Designing a minibinder against ribonuclease VapC

This site on Streptomyces ribonuclease VapC poses a problem of mixed chemistry. Its largely helical surface combines greasy side chains, which favor burial, with charged ones, which need water or a polar partner. A binder, here 92 residues long, has to accommodate both.

Target sequence: MKRYHFAVVDTSVLLAVYNRKDEHHDRAVQALSLVERLVVSPMVLAELDYHLTTKISGKAAADALASMRAWAGTDRLKLATVGWPLISEAEQLMRRYADQDAIGMTDAVNAVLAWALPSPAILALDHHYRDVIAPRTAKEPPLHVVPDPL

Starting binder: MNKEKLRKLFDKYAPDLEEKDFEALLAFVDYLYENYEFDDILGDDEDGEELSDTLDILFSFNLAFLGLSEKQAFNLVKAFKEMVKEAKKENQ

Here is the predicted structure of the unmutated complex.
Amino acid sequence: MKRYHFAVVDTSVLLAVYNRKDEHHDRAVQALSLVERLVVSPMVLAELDYHLTTKISGKAAADALASMRAWAGTDRLKLATVGWPLISEAEQLMRRYADQDAIGMTDAVNAVLAWALPSPAILALDHHYRDVIAPRTAKEPPLHVVPDPL
Amino acid sequence: MNKEKLRKLFDKYAPDLEEKDFEALLAFVDYLYENYEFDDILGDDEDGEELSDTLDILFSFNLAFLGLSEKQAFNLVKAFKEMVKEAKKENQ
């Protein structure tokens, strides 16, 4: 049985997975292997496309999308539905941190998606999910970020 | 692309592979054959241990879901390279 039934994945983890020479590659692959059903937002796919095209090639970006499409045909990966109600929650979260340690829309959407899960797990390498983003109410659990920091 | 040969290869190196997982891997292998020539898949190190960019993507992302050890994943990719080399010879 996998450690996490669901987890939202941030772009940072996917970038590390798709680059075998990334210093965080092994940690990212290990984190991904702990998840039974990966939740991917459309914003993460757009960022993955941008970074892979820029750093490697348009072919690499297309190959990454093809990999995700193949796994979306199973119960192992889900493309999240992001409509205006979810985007409104993300905008409120962005506004909360705008004056100090601002977060982007992709990070905010991922956080909102994670809080909609039975347990709010996120696969991410950047510090914002662990160190900046706090629960929105007293009853909301903190985001559970994987992998642990080095 | 020979689905039976591919199934046997994955069964040998990933013996607990579920049918849905095989179908996802099969779909990705079909993608490779539709969009790349055999030499593109094999890369510059056809007979060696170096992976092409295409095999690196298959190796990294797709194999992460299978929970294979590093040794198991390496042996699977190496066997897949041999299958592609054999297919290349059959089409010459």

All structures and changes in binding described here are computed predictions, not measurements. Every mutation is in the binder, and each candidate is built from and compared with the working design, the best so far.

1. Is Glu37Asp + Phe59Tyr + Asn62Ser a gain-of-affinity combination? Result: Yes, predicted affinity improves greatly. In helix 4, Tyr59 reaches target Arg20, with which phenylalanine had no steady contact, while Ser62 gives up asparagine's hydrogen bond to target Trp71. Loop position 37 stays off the interface. The binder also shifts: its Glu18 gains a salt bridge to target Arg76 and its Ser60 hydrogen-bonds to the backbone of target Val17, though some other contacts lapse. No single mutation can take the credit, and all three enter the working design.

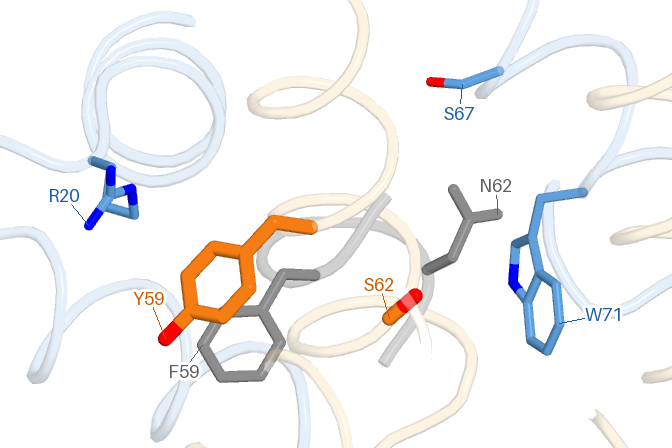
Asn62Ser and Phe59Tyr near target Arg20, Ser67 and Trp71, with old side chains gray, new ones orange and target residues blue. Throughout, dashed lines are the polar contacts of just the one model drawn; a bond that most other predictions lack is treated as absent in the text.

2. Should Leu51Phe + Leu55Ile + Glu70Lys be avoided? Result: No, it boosts predicted binding. In helix 5, Glu70 sat near the like charge of target Asp26, whereas Lys70 forms a salt bridge with it. Loop position 51 still only grazes target Arg20, and position 55 in helix 4 has no steady partner. Binder Lys20 gains a hydrogen bond to the backbone of target Thr74. The charge reversal is a plausible cause, though not isolated here. All three are kept.

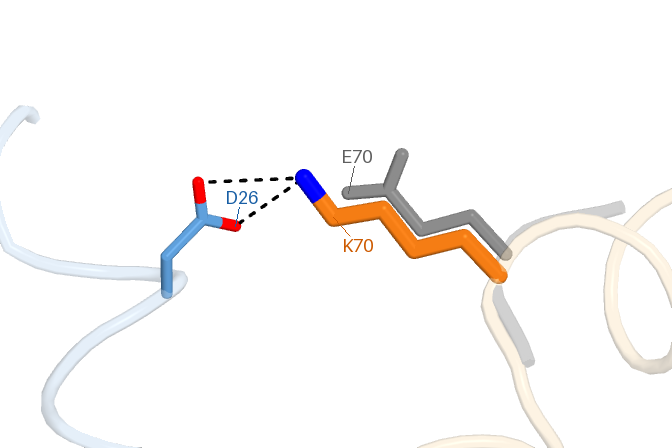
Glu70Lys beside target Asp26.

3. Is Phe61His harmful or helpful? Result: Very harmful to predicted binding. Phe61, in helix 4, rests against target Ser67 and Trp71. Histidine keeps those contacts and adds hydrogen bonds to both residues, while binder Ala64 loses target Val17. The new bonds probably cannot repay the cost of burying a more polar ring. Phe61 stays.

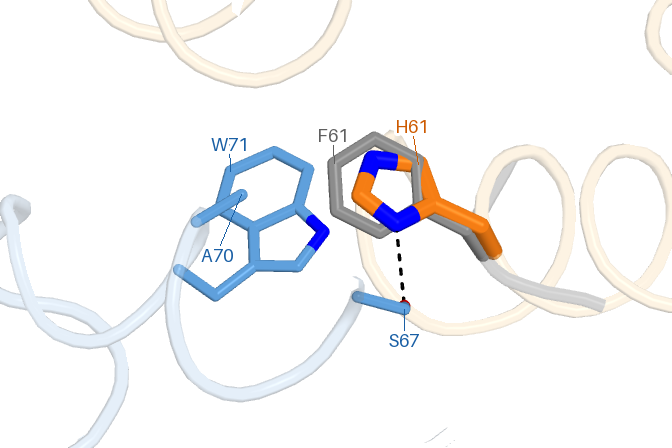
Phe61His with target Ser67, Ala70 and Trp71.

4. Is the Leu17Lys variant a poorer binder than the working design? Result: No, it is predicted to be a better one. Neither side chain at this loop position touches the target steadily, so direct contacts do not explain the gain, although binder Phe65 now reaches target Leu38. Lys17 is carried forward.

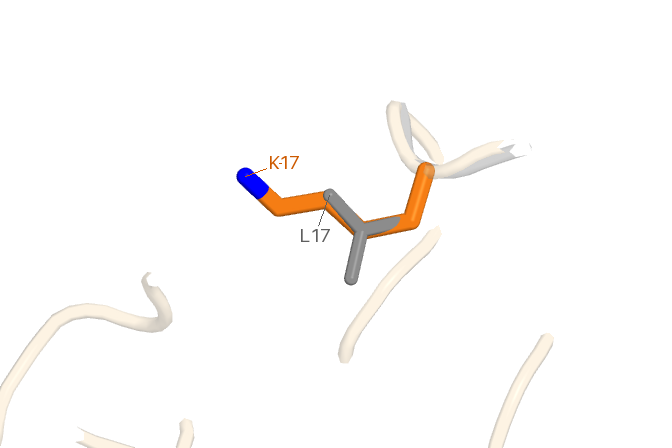
Leu17Lys, with no target residue close enough to be drawn.

5. Does Phe28Met + Tyr31His + Leu66Lys bring a gain in affinity? Result: No, it sharply reduces predicted affinity. In helix 2, Phe28 lay against target Ala66 and Ser67, and Tyr31 touched target Ala66 and hydrogen-bonded to target Asp63. Leu66, in helix 4, met target Trp71. The candidate cannot be placed reliably on the target, so its new contacts are unknown. Lost hydrophobic surface may be responsible, but the blame cannot be divided. None is kept.

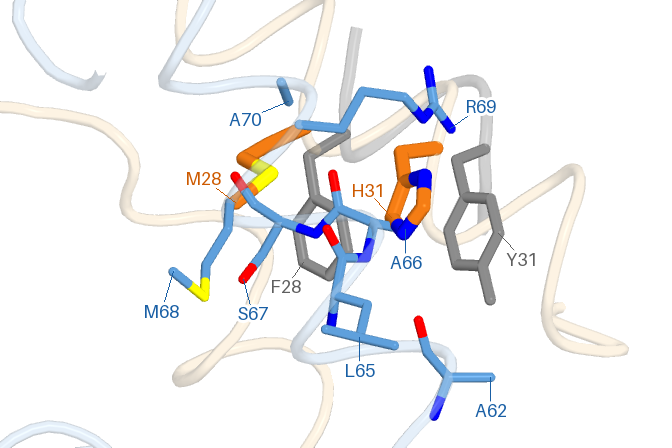
Tyr31His and Phe28Met, overlaid on the earlier design's pose, near target Ala66, Ser67 and Ala70.

6. Should Phe65Leu be avoided? Result: Yes, predicted binding drops. Phe65, in helix 4, fits among target Leu38, Met68 and Trp71. Leucine keeps the last two and gains a backbone hydrogen bond to Trp71, but misses Leu38. Binder Asp21 and Ala24 also lose touch with that tryptophan. The smaller side chain seems to underfill the pocket, and Phe65 remains.

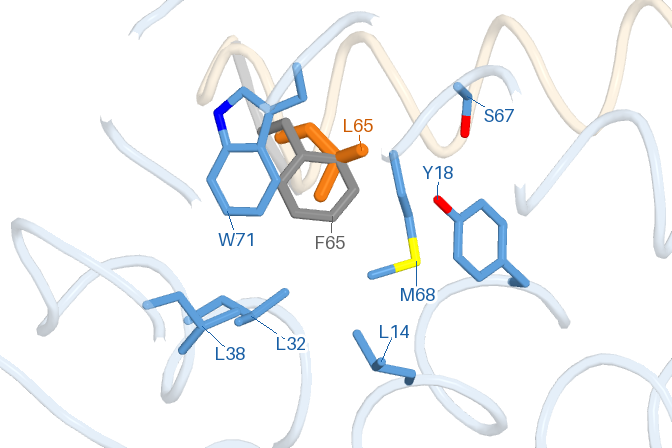
Phe65Leu among target Leu38, Met68 and Trp71.

7. Is Phe65Tyr harmful or helpful? Result: Strongly harmful, according to the prediction. Tyrosine hydrogen-bonds to target Tyr18 and retains target Met68 and Trp71, but it too misses target Leu38, and binder Leu66 loses target Trp71. Taken with leucine, this suggests a pocket that suits phenylalanine's size and tolerates an added hydroxyl poorly. Phe65 stays.

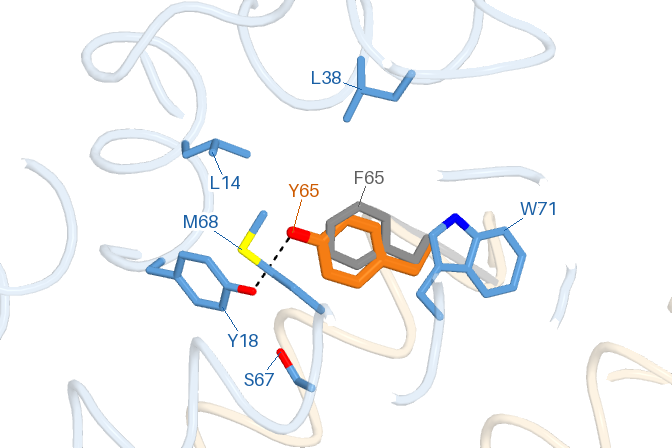
Phe65Tyr among target Tyr18, Leu38, Met68 and Trp71.

8. Is the Ala64Val variant a poorer binder than the working design? Result: Yes, a far poorer one in the model. Ala64, in helix 4, touches target Val17, and valine adds target Leu32. However, binder Ser60 loses its side-by-side fit with target Val17, and binder Phe65 loses target Leu38. The branched side chain may wedge the surfaces apart, so Ala64 is retained.

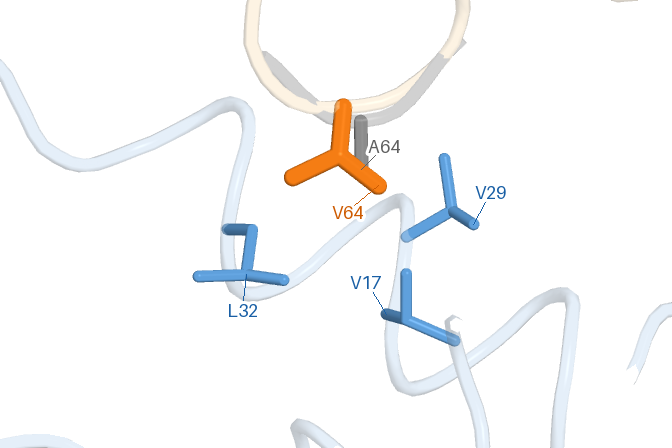
Ala64Val near target Val17, Val29 and Leu32.

9. Is Leu63His a gain-of-affinity substitution? Result: No, predicted affinity is essentially unchanged. Leu63, in helix 4, meets target His25 and Val29, while histidine meets only Val29. The His25 contact seems to contribute little. With no clear gain, Leu63 stays.

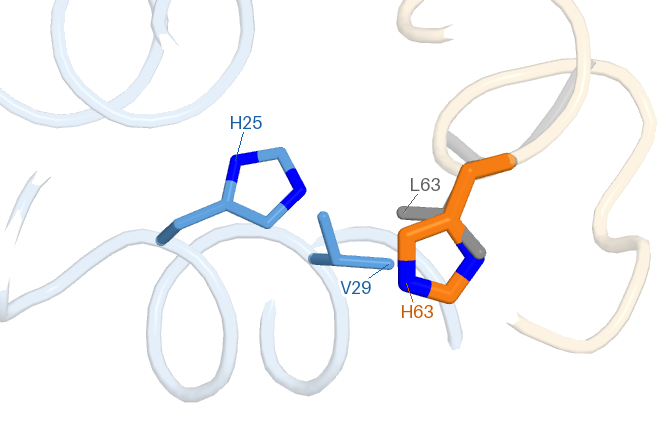
Leu63His beside target His25 and Val29.

10. Should Asp21Glu + Glu23Lys + Phe28Met be avoided? Result: Yes, predicted binding drops steeply. All three lie in helix 2. Glu21 still touches target Trp71 but lacks aspartate's salt bridge to target Arg76. Position 23 has no steady partner either way, and Met28 adds target Asp63 to phenylalanine's contacts. The binder's Glu18 also loses target Arg76, its Lys20 loses the bond to target Thr74, and its Phe61 trades target Trp71 for Ala70. A disrupted polar network is a plausible cause, though no mutation is isolated. The candidate is dropped.

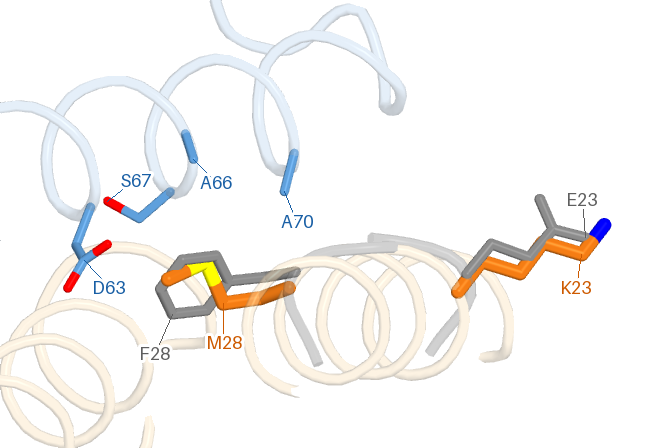
Phe28Met and Glu23Lys, shown with target Asp63, Ala66, Ser67 and Ala70.

11. Is Lys70Pro harmful or helpful? Result: Harmful to modelled binding. Proline gives up the salt bridge to target Asp26 and makes no steady contact, while binder Phe65 loses target Leu38. This supports a role for the positive charge, although proline could also disturb helix 5. Lys70 stays.

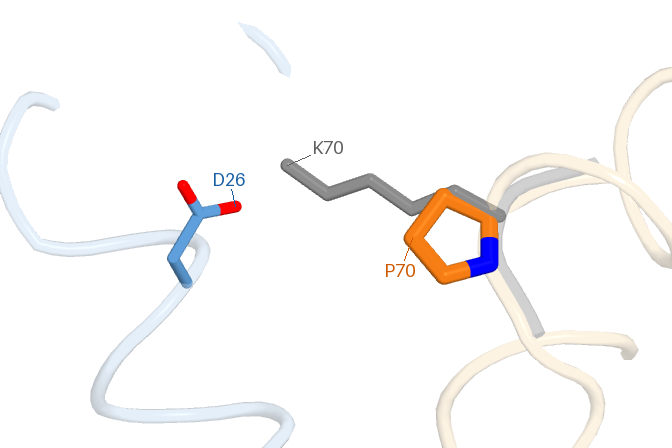
Lys70Pro beside target Asp26.

12. Is the Ile57Leu variant a poorer binder than the working design? Result: Yes, it is predicted to be much poorer. Ile57, in helix 4, nestles against target Tyr18, Asp63 and Ala64, and leucine misses Ala64. Contacts also lapse between binder Asp21, Asp53 and Ser60 and target Trp71, Ile56 and Val17, respectively. Since these side chains are isomers, the position of the branch probably matters. Ile57 is retained.

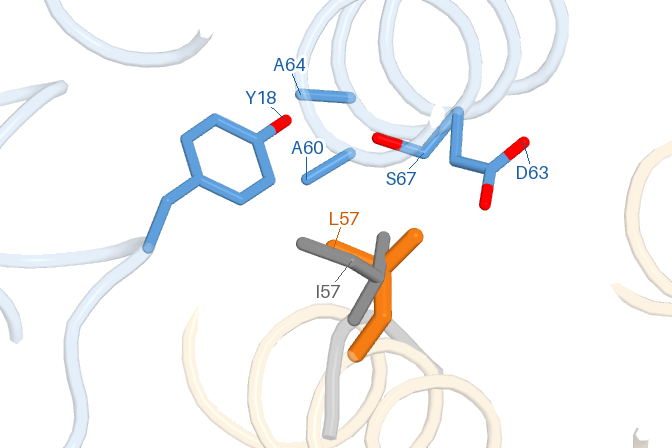
Ile57Leu among target Tyr18, Asp63 and Ala64.

13. Is Asp21Asn a gain-of-affinity substitution? Result: No, it greatly reduces predicted affinity. Asparagine preserves this helix 2 position's contact with target Trp71, but being neutral, it cannot form the salt bridge to target Arg76. Binder Glu18 and Lys20 lose their bonds to target Arg76 and Thr74 as well. Since the glutamate candidate also lost this network, both charge and length seem to count. Asp21 stays.

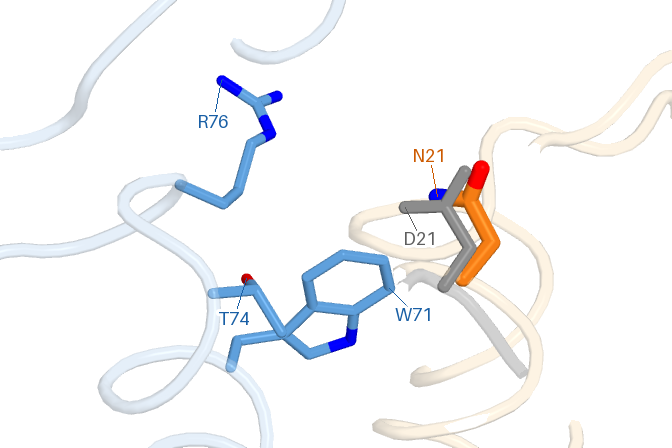
Asp21Asn near target Trp71, Thr74 and Arg76.

14. Should Ala24Phe + Tyr31Asn + Ala64Val be avoided? Result: Yes, expected binding falls sharply. In helix 2, Ala24 sat against target Trp71 and Tyr31 hydrogen-bonded to target Asp63, while Ala64 in helix 4 touched target Val17. No trustworthy binding arrangement emerges for the candidate. Ala64Val was very damaging alone, so crowding by Phe24 and the shorter reach of Asn31 remain only suspicions. None is adopted.

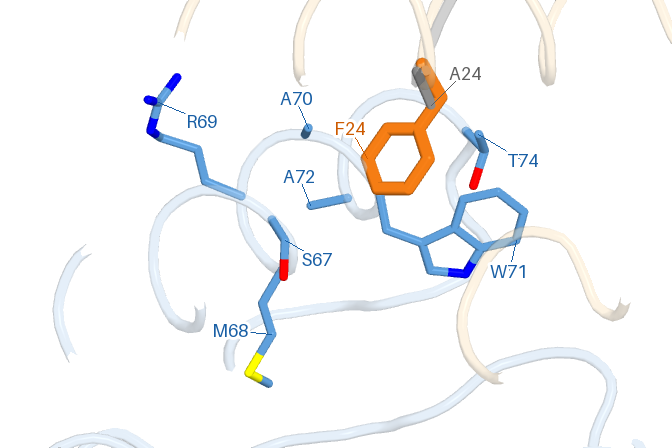
Ala24Phe, overlaid on the earlier design's pose, near target Ser67, Ala70 and Trp71.

15. Is Phe28Leu + Leu32Ala + Leu63Met harmful or helpful? Result: Very harmful, the prediction suggests. In helix 2, Leu28 keeps target Ser67 but loses Ala66, and Ala32 gives up a faint contact with target Asp63. In helix 4, Met63 merely brushes target His25 and Val29, which leucine met firmly, along with Ser33. Binder Asp56 gains contact with target Arg20, but binder Asp53 and Ser60 lose packing. The fit appears looser, with no single mutation clearly at fault. The working design stands.

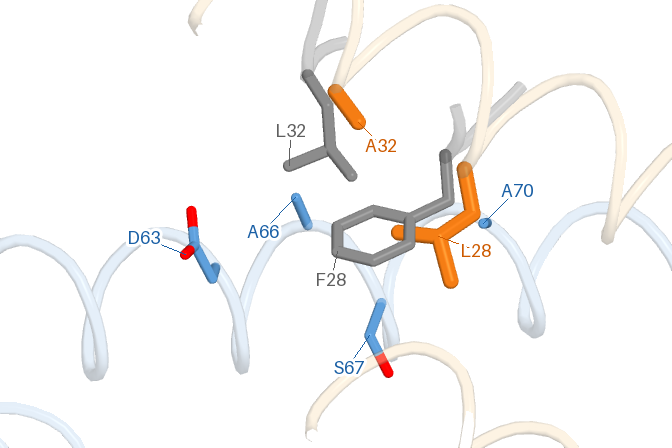
Phe28Leu and Leu32Ala near target Asp63, Ala66 and Ser67.

16. Is the Lys20Trp variant a poorer binder than the working design? Result: Yes, far poorer in the prediction. Tryptophan at this helix 2 position still touches target Thr74 and removes a like charge near target Arg76, but it loses lysine's hydrogen bond to the Thr74 backbone. Binder Glu18 loses its salt bridge, and binder Asp53 loses target Ile56. These losses apparently outweigh any relief from repulsion, so Lys20 stays.

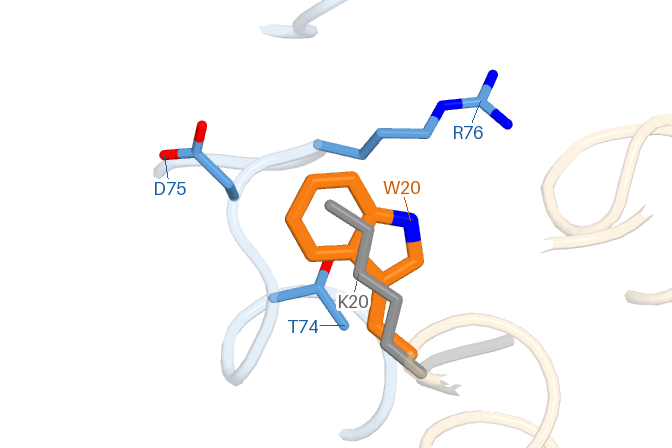
Lys20Trp near target Thr74, Asp75 and Arg76.

The best design overall is candidate 4, carrying Leu17Lys + Glu37Asp + Leu51Phe + Leu55Ile + Phe59Tyr + Asn62Ser + Glu70Lys. It is predicted to bind far better than the starting binder, with a confidently modelled interface.

Final binder: MNKEKLRKLFDKYAPDKEEKDFEALLAFVDYLYENYDFDDILGDDEDGEEFSDTIDILYSFSLAFLGLSKKQAFNLVKAFKEMVKEAKKENQ

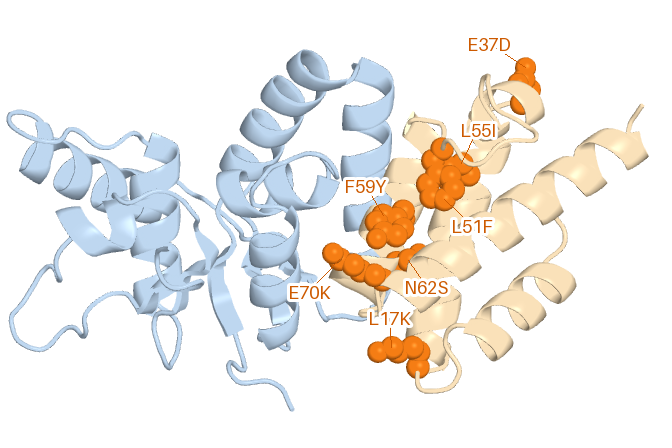
The whole final complex, with the target pale blue, the binder pale orange and side chains that differ from the start as orange spheres.

For this target, the predictions favor a closely fitted hydrophobic center on binder helix 4: phenylalanine at 61 and 65 against target Trp71, isoleucine at 57 and a small alanine at 64. Position 63 is more forgiving, accepting histidine. On helix 2, Ala24, Phe28 and Tyr31 are worth retaining, though they were changed only in combinations.

Around that center, the predictions favor binder Asp21 and Glu18 facing target Arg76, binder Lys20 bonding to the backbone of target Thr74, and binder Lys70 opposite target Asp26. They disfavor polar rings at 61 or 65, a smaller side chain at 65, extra bulk at 64, altered branching at 57 and loss of the charge at 21, even when such a change brings a new hydrogen bond or contact.